Tuning a nanobody against a PilZ domain-containing protein

The starting design is a nanobody that rests its three CDR loops and several framework residues against the strands and adjoining loops of its target, a PilZ domain-containing protein. All structures and outcomes here come from prediction, and none from measurement.

Target: MMTTQGSQDRYAIAAQEDRSAPRTKITIPAQLRPSGSKGYQTVVKDLSLSGFSAMAINRLHPGTLCWLTLPGLQSMQAQVVWWENGLVGCAFNELLSPIIHDNVLARWRGDGTYPGA

Starting binder: EVQLVESGGGVVQPGGSLRLSCAASGFIDSIKIMYWYRQAAGIERELIASIVLSWVTQYVDSVKGRFTISRDNSENTMYLQMNSLRAEDTGLYYCTARDSGGGFLGPDGSRLYWGQGTLVTVSS

Backbone model:
Amino acid sequence: MMTTQGSQDRYAIAAQEDRSAPRTKITIPAQLRPSGSKGYQTVVKDLSLSGFSAMAINRLHPGTLCWLTLPGLQSMQAQVVWWENGLVGCAFNELLSPIIHDNVLARWRGDGTYPGA
Amino acid sequence: EVQLVESGGGVVQPGGSLRLSCAASGFIDSIKIMYWYRQAAGIERELIASIVLSWVTQYVDSVKGRFTISRDNSENTMYLQMNSLRAEDTGLYYCTARDSGGGFLGPDGSRLYWGQGTLVTVSS
Repeated sequence: MMTTQGSQDRYAIAAQEDRSAPRTKITIPAQLRPSGSKGYQTVVKDLSLSGFSAMAINRLHPGTLCWLTLPGLQSMQAQVVWWENGLVGCAFNELLSPIIHDNVLARWRGDGTYPGA
Repeated sequence: EVQLVESGGGVVQPGGSLRLSCAASGFIDSIKIMYWYRQAAGIERELIASIVLSWVTQYVDSVKGRFTISRDNSENTMYLQMNSLRAEDTGLYYCTARDSGGGFLGPDGSRLYWGQGTLVTVSS
């Protein structure tokens, strides 16, 4: 068995979880730091227990490690799954706590807390 | 079912400025993310700027500090203010919009809508 198969199995699990989770309209300001690069401000568009999508104007290659910092939380390690047209999708290396996930979505769902709102 | 119309392109000298506009119409309530792309002759389109609603922006290095993307929420219009223009900025500029749709259209299930482009020529 190849070790790269384990990474592909992780992507498949993340994609299945992402498809089964309710999609919530969110715009969560965050910091994204691709490995080997300086971090930058982004916005998380979708957040599930197994991953997220966010704005990333520069291409990121699948397999790149990255770190996501959500407001008030410590950085979480993830791995790039895809990049298309200024948006990146990533899988967390460890599943996000359901409690943290629900709290973040409740704070930012919908969201009347946009800057300038 | 989203329509995008760019305007404001033209001929300008190096060092000059132009402001591009992108008017969005149709089923626009789901549109949170918009982009500017450009395409020089013989080259693939390149993404140069993005905006979420009216507040978070990102730029590629080649335009950072010279171009400013903005969006008027009340008019559903996005702008690109281009300053300190250079010959290499010449090209066809497209605005795009990403709907927030779900579904089975790939990893995030969203799609892009494109305008027809407005031409910017930087020459002396």

Residues are numbered sequentially along each chain, without an antibody numbering scheme. The binder's CDR2 lies over target V43 and M55, CDR1 reaches target K45 and N85, and CDR3 lies near target W82 and L87.

1. Binder W55 in CDR2 rests on target P29, V43 and Y114, while L112 in CDR3 touches target N85. What does W55R/L112I do? Predicted affinity decreases, and the model cannot place the binder reliably. Trading an aromatic ring for a charge on a nonpolar patch may be responsible, but the two substitutions are not tested separately. The starting design stays.

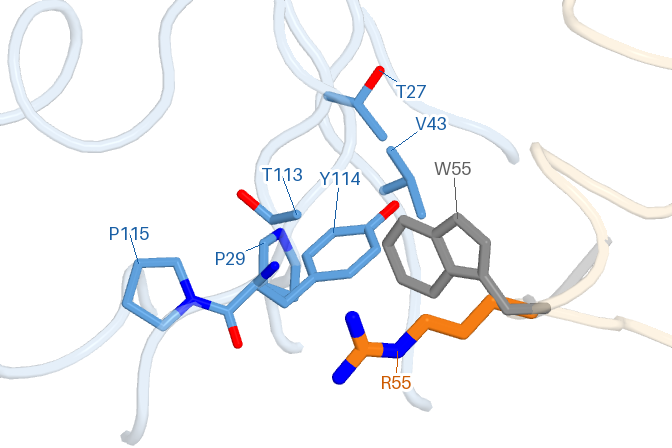
W55R is shown near target P29, V43 and Y114, with the old side chain gray, the new one orange and target residues blue. Here and below, any dashes link polar atoms that lie close in one sampled model; the text counts only contacts that most of the models share.

2. Binder K32 in CDR1 only grazes target K25 and T27. Does K32R matter? It is predicted to be damaging and is dropped. No dependable pose emerges, so contacts cannot explain why one positive side chain fares worse than another.

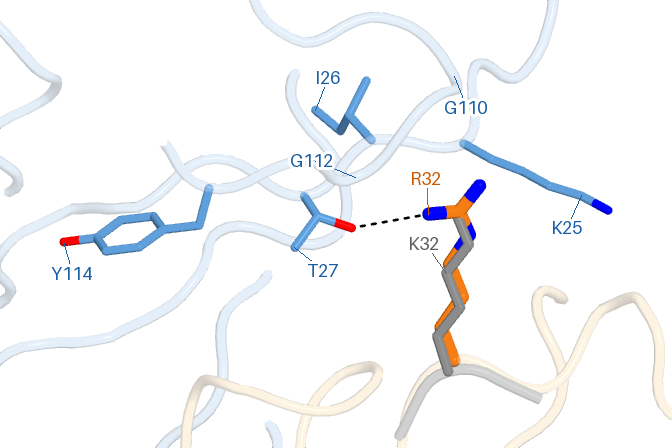
K32R is shown near target K25, T27 and Y114.

3. Binder V56 in CDR2 sits against target Q41 and V43. How does V56F fare? Predicted affinity increases, making this the best design so far. The ring keeps those partners and adds target T42 and M55, probably covering surface that valine cannot reach. Binder I33 also gains target M55, while binder W55 loses target Y114.

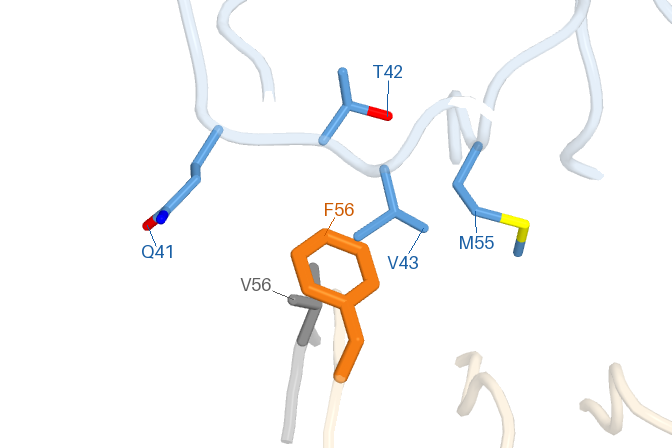
V56F is shown with target Q41, T42, V43 and M55.

4. Binder F56 now spans target Q41, T42, V43 and M55. What happens when F56Y adds a hydroxyl? Predicted affinity decreases sharply, so phenylalanine stays. There is no trustworthy pose to inspect, but the hydroxyl may lack room or a hydrogen-bond partner.

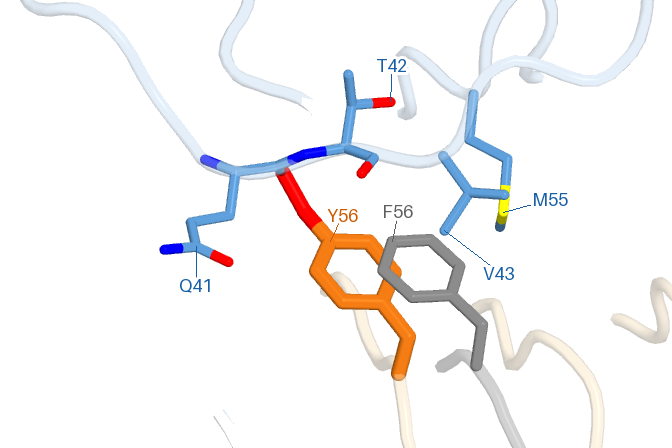
F56Y is shown with target Q41, T42, V43 and M55.

5. Binder Q58 in CDR2 hydrogen-bonds to the backbone of target Q41 and I57 and leans on target M55 and I57. What follows from Q58V? It is expected to hurt badly and is set aside. The binder's placement becomes uncertain, plausibly because valine is shorter and its side chain cannot form those hydrogen bonds.

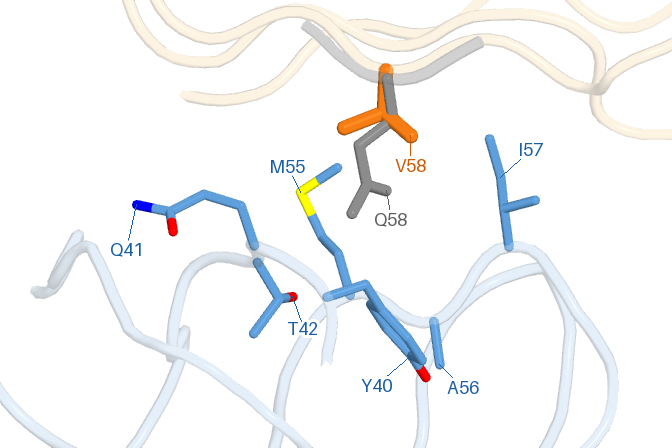
Q58V is shown with target Q41, M55 and I57.

6. In CDR3, binder F104 contacts target A14, D18, S50, G51, F52, C90 and A91, with backbone hydrogen bonds to D18 and W82. Binder L105 touches target A14, A15 and V81. Where does F104M/L105I lead? The pair is predicted to be advantageous and is carried forward. M104 meets target D46, G51 and F52, while I105 makes only glancing contacts. Binder W55 gains packing against target V43, binder G106 a backbone hydrogen bond to target W82, and binder D108 a salt bridge to target K45. The loop may settle more favorably, though neither substitution can take the credit alone.

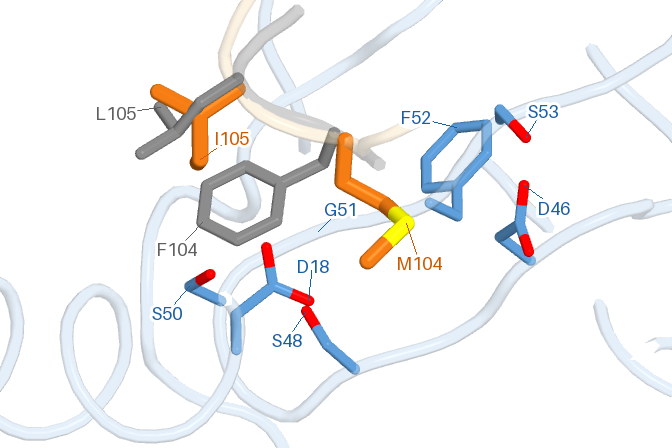
F104M/L105I is shown with target D18, D46, S50, G51 and F52.

7. Binder I33 in CDR1 lies against target K45 and M55. What is the effect of I33V? Predicted affinity decreases, and isoleucine is kept. Valine holds M55 but loses K45, suggesting that it is too short. The salt bridge from binder D108 also disappears, although binder M104 picks up target L47 and S48.

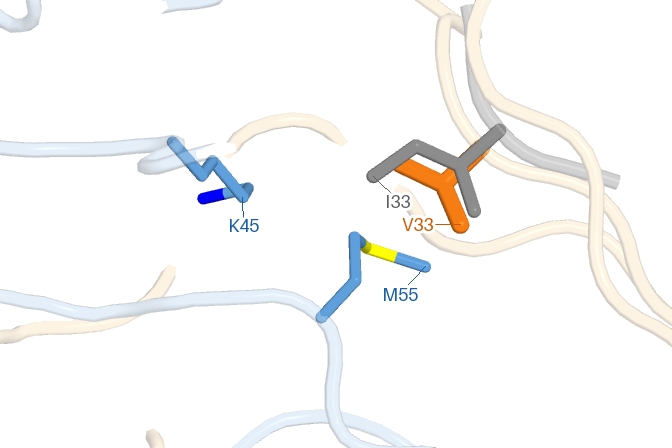
I33V is shown with target K45 and M55.

8. Binder K32 now brushes target K25 and D111. What comes of reversing its charge with K32E? Predicted affinity increases greatly, giving a new best design so far. E32 rests against target K25 and forms a salt bridge with target K45. These lysines probably favor an acid over either lysine or arginine. Binder W55 gains target T27, while the bonds that binder G106 and D108 acquired in round 6 are lost.

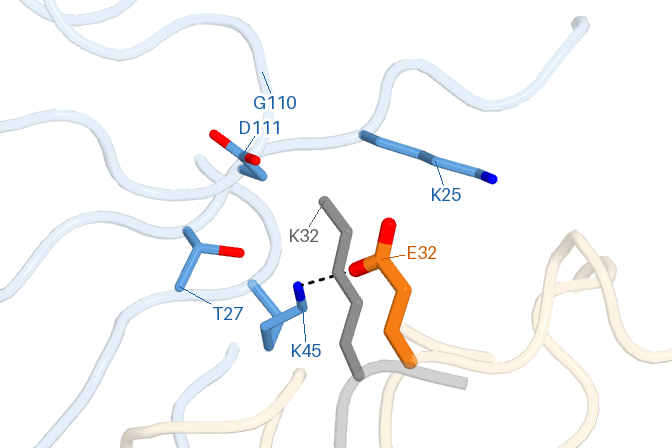
K32E is shown with target K25, T27, K45 and D111.

9. Binder R98 in CDR3 hydrogen-bonds to the backbone of target E84 and N85 and touches target L87. How does R98K compare? It is predicted to be tolerated, with no clear gain, so arginine stays. Lysine loses those bonds and only skims L87. A new backbone hydrogen bond between binder M104 and target W82 might compensate.

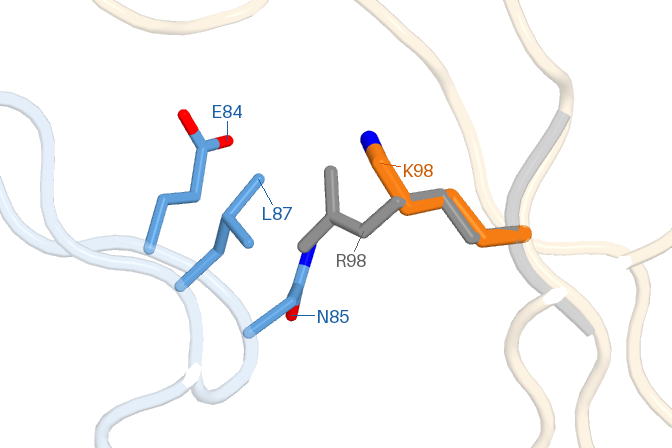
R98K is shown with target E84, N85 and L87.

10. Binder D108 now has no consistent target partner. Does lengthening it with D108E change anything? Predicted affinity is about the same, and aspartate remains. E108 comes just within reach of target R19 and R23, perhaps too loosely to count. New backbone hydrogen bonds from CDR3 to target S53 and W82 bring no evident benefit.

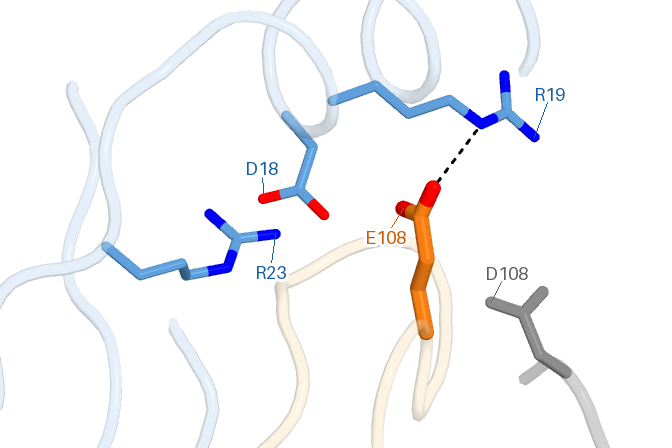
D108E is shown near target D18, R19 and R23, with the old binder laid onto the new pose.

11. Binder I33 touches target K45 and M55, while binder I105 now meets target D46 and makes a backbone hydrogen bond to target Y11. What about I33F/I105G? The pair is predicted to be very damaging and is discarded. F33 keeps its partners and adds target L87, whereas G105 loses its own and merely grazes target W82. Binder Y35 loses target M55, and CDR3 forms new backbone bonds. Crowding by the ring or a floppier loop could each explain the result.

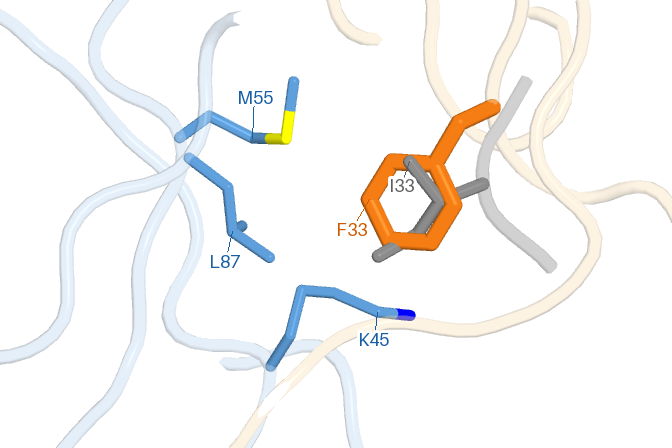
I33F is shown with target K45, M55 and L87.

12. In the best design so far, binder M104 has only a faint contact with target Y11. How does M104E turn out? Predicted affinity hardly moves, and methionine is retained. The glutamate finds no regular partner, so it probably faces solvent.

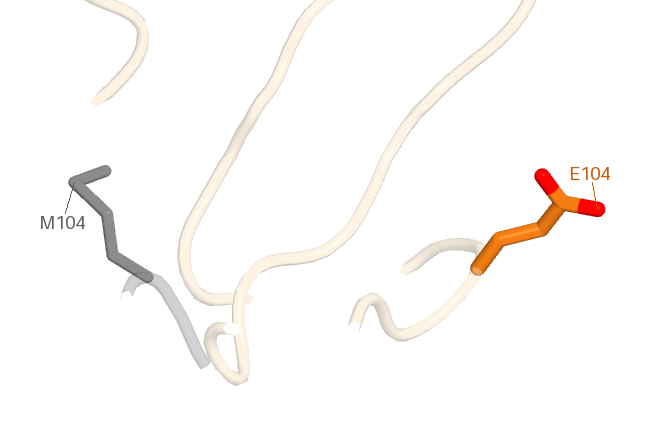
M104E is shown with the old binder laid onto the new pose and no target residue close enough to draw.

13. Binder G102 in CDR3 lightly touches target R23. What does adding a side chain through G102E do? The substitution is predicted to be tolerated but is not adopted. E102 makes no lasting contact, suggesting that a nearby opposite charge is not enough to secure a salt bridge.

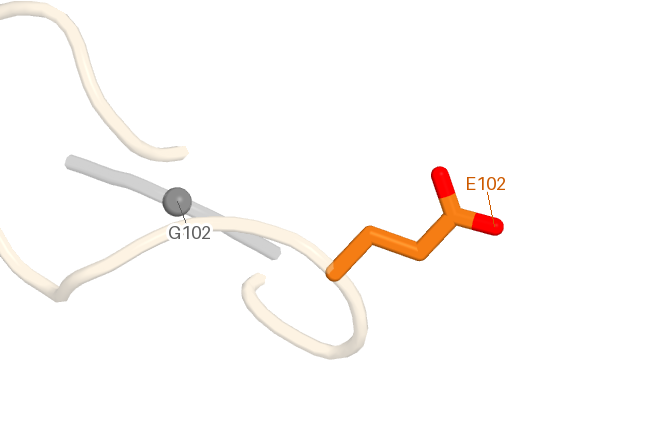
G102E is shown with the old binder laid onto the new pose and no target residue within drawing range.

14. Binder F56 still covers target Q41, T42, V43 and M55. How does the design respond to F56T? Predicted affinity decreases steeply, so F56 stays. Threonine keeps only V43 from that patch and hydrogen-bonds to target Y114. Elsewhere, binder W55 loses target T27 and binder R98 its bond to target E84. As with valine, a small side chain seems unable to replace the ring's broad packing.

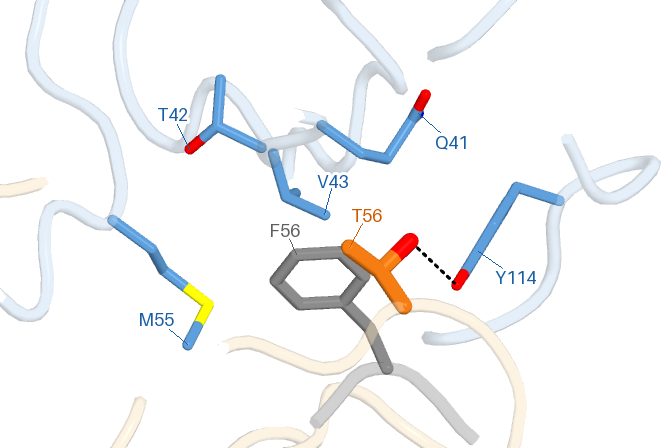
F56T is shown with target Q41, T42, V43, M55 and Y114.

15. Binder V52 in CDR2 sits on target V43 and M55. What does V52F bring? It is expected to hurt, and valine is kept. The ring contacts target T27, K45 and M55 but leaves V43. Binder L53 gains target G112, and binder Y35 loses target M55. The added bulk may disturb an already close fit.

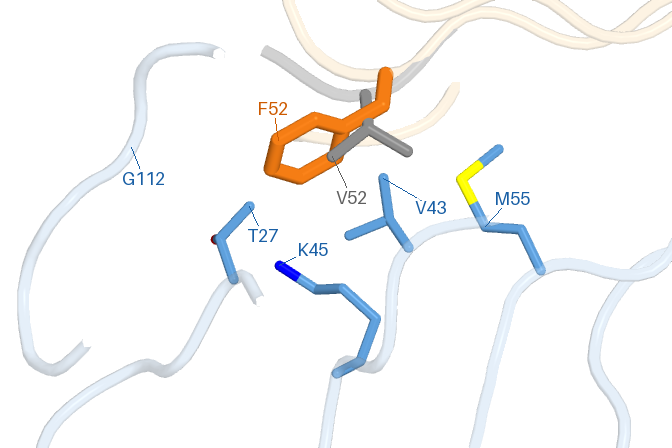
V52F is shown with target T27, V43, K45 and M55.

16. Binder M104 still just reaches target Y11. Does a positive charge, through M104R, make a difference? Predicted affinity is essentially unchanged, so methionine stays. Arginine lies against target R23, but the similar results for methionine, glutamate and arginine suggest that this side chain contributes little here.

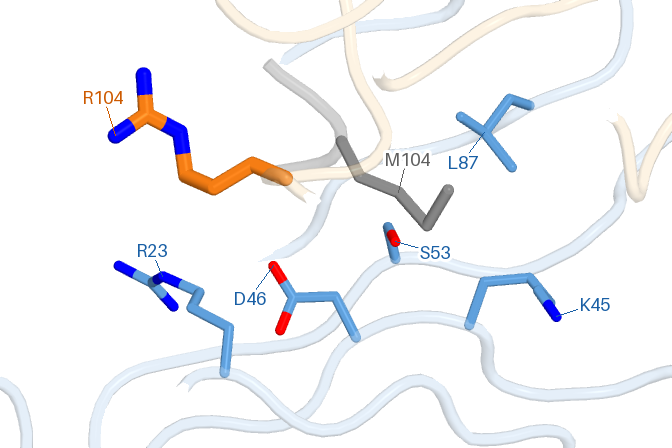
M104R is shown with target R23, K45 and D46.

The best design overall comes from round 8 and carries K32E/V56F/F104M/L105I. Its predicted affinity is far higher than that of the start, and its interface is modelled with confidence.

Final binder: EVQLVESGGGVVQPGGSLRLSCAASGFIDSIEIMYWYRQAAGIERELIASIVLSWFTQYVDSVKGRFTISRDNSENTMYLQMNSLRAEDTGLYYCTARDSGGGMIGPDGSRLYWGQGTLVTVSS

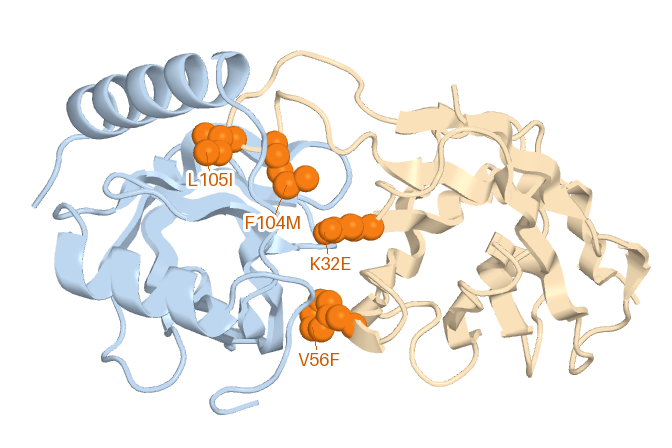
The final complex is shown with the target pale blue, the binder pale orange and the side chains that differ from the start as orange spheres.

The predictions favor a binder that covers target V43 and M55 with nonpolar side chains of well-matched size: phenylalanine at binder position 56, isoleucine at 33 and valine at 52. Tryptophan at 55 probably belongs with them, although it is changed only as part of a pair. Around this patch, they favor glutamate at 32, facing target K25 and K45, and glutamine at 58, bonding to the target backbone. Binder Y35 and Y37 bond to target N85, and binder L47 and V60 rest on target I57, but none of these is varied.

In CDR3, M104 and I105 are favored as a pair, while positions 98, 102, 104 and 108 accept the single substitutions tried without clear gain. The predictions argue against a positive charge at binder position 32, a shorter side chain at 33, a bulky ring at 52, tyrosine or a small residue at 56, and losing the hydrogen-bonding side chain at 58.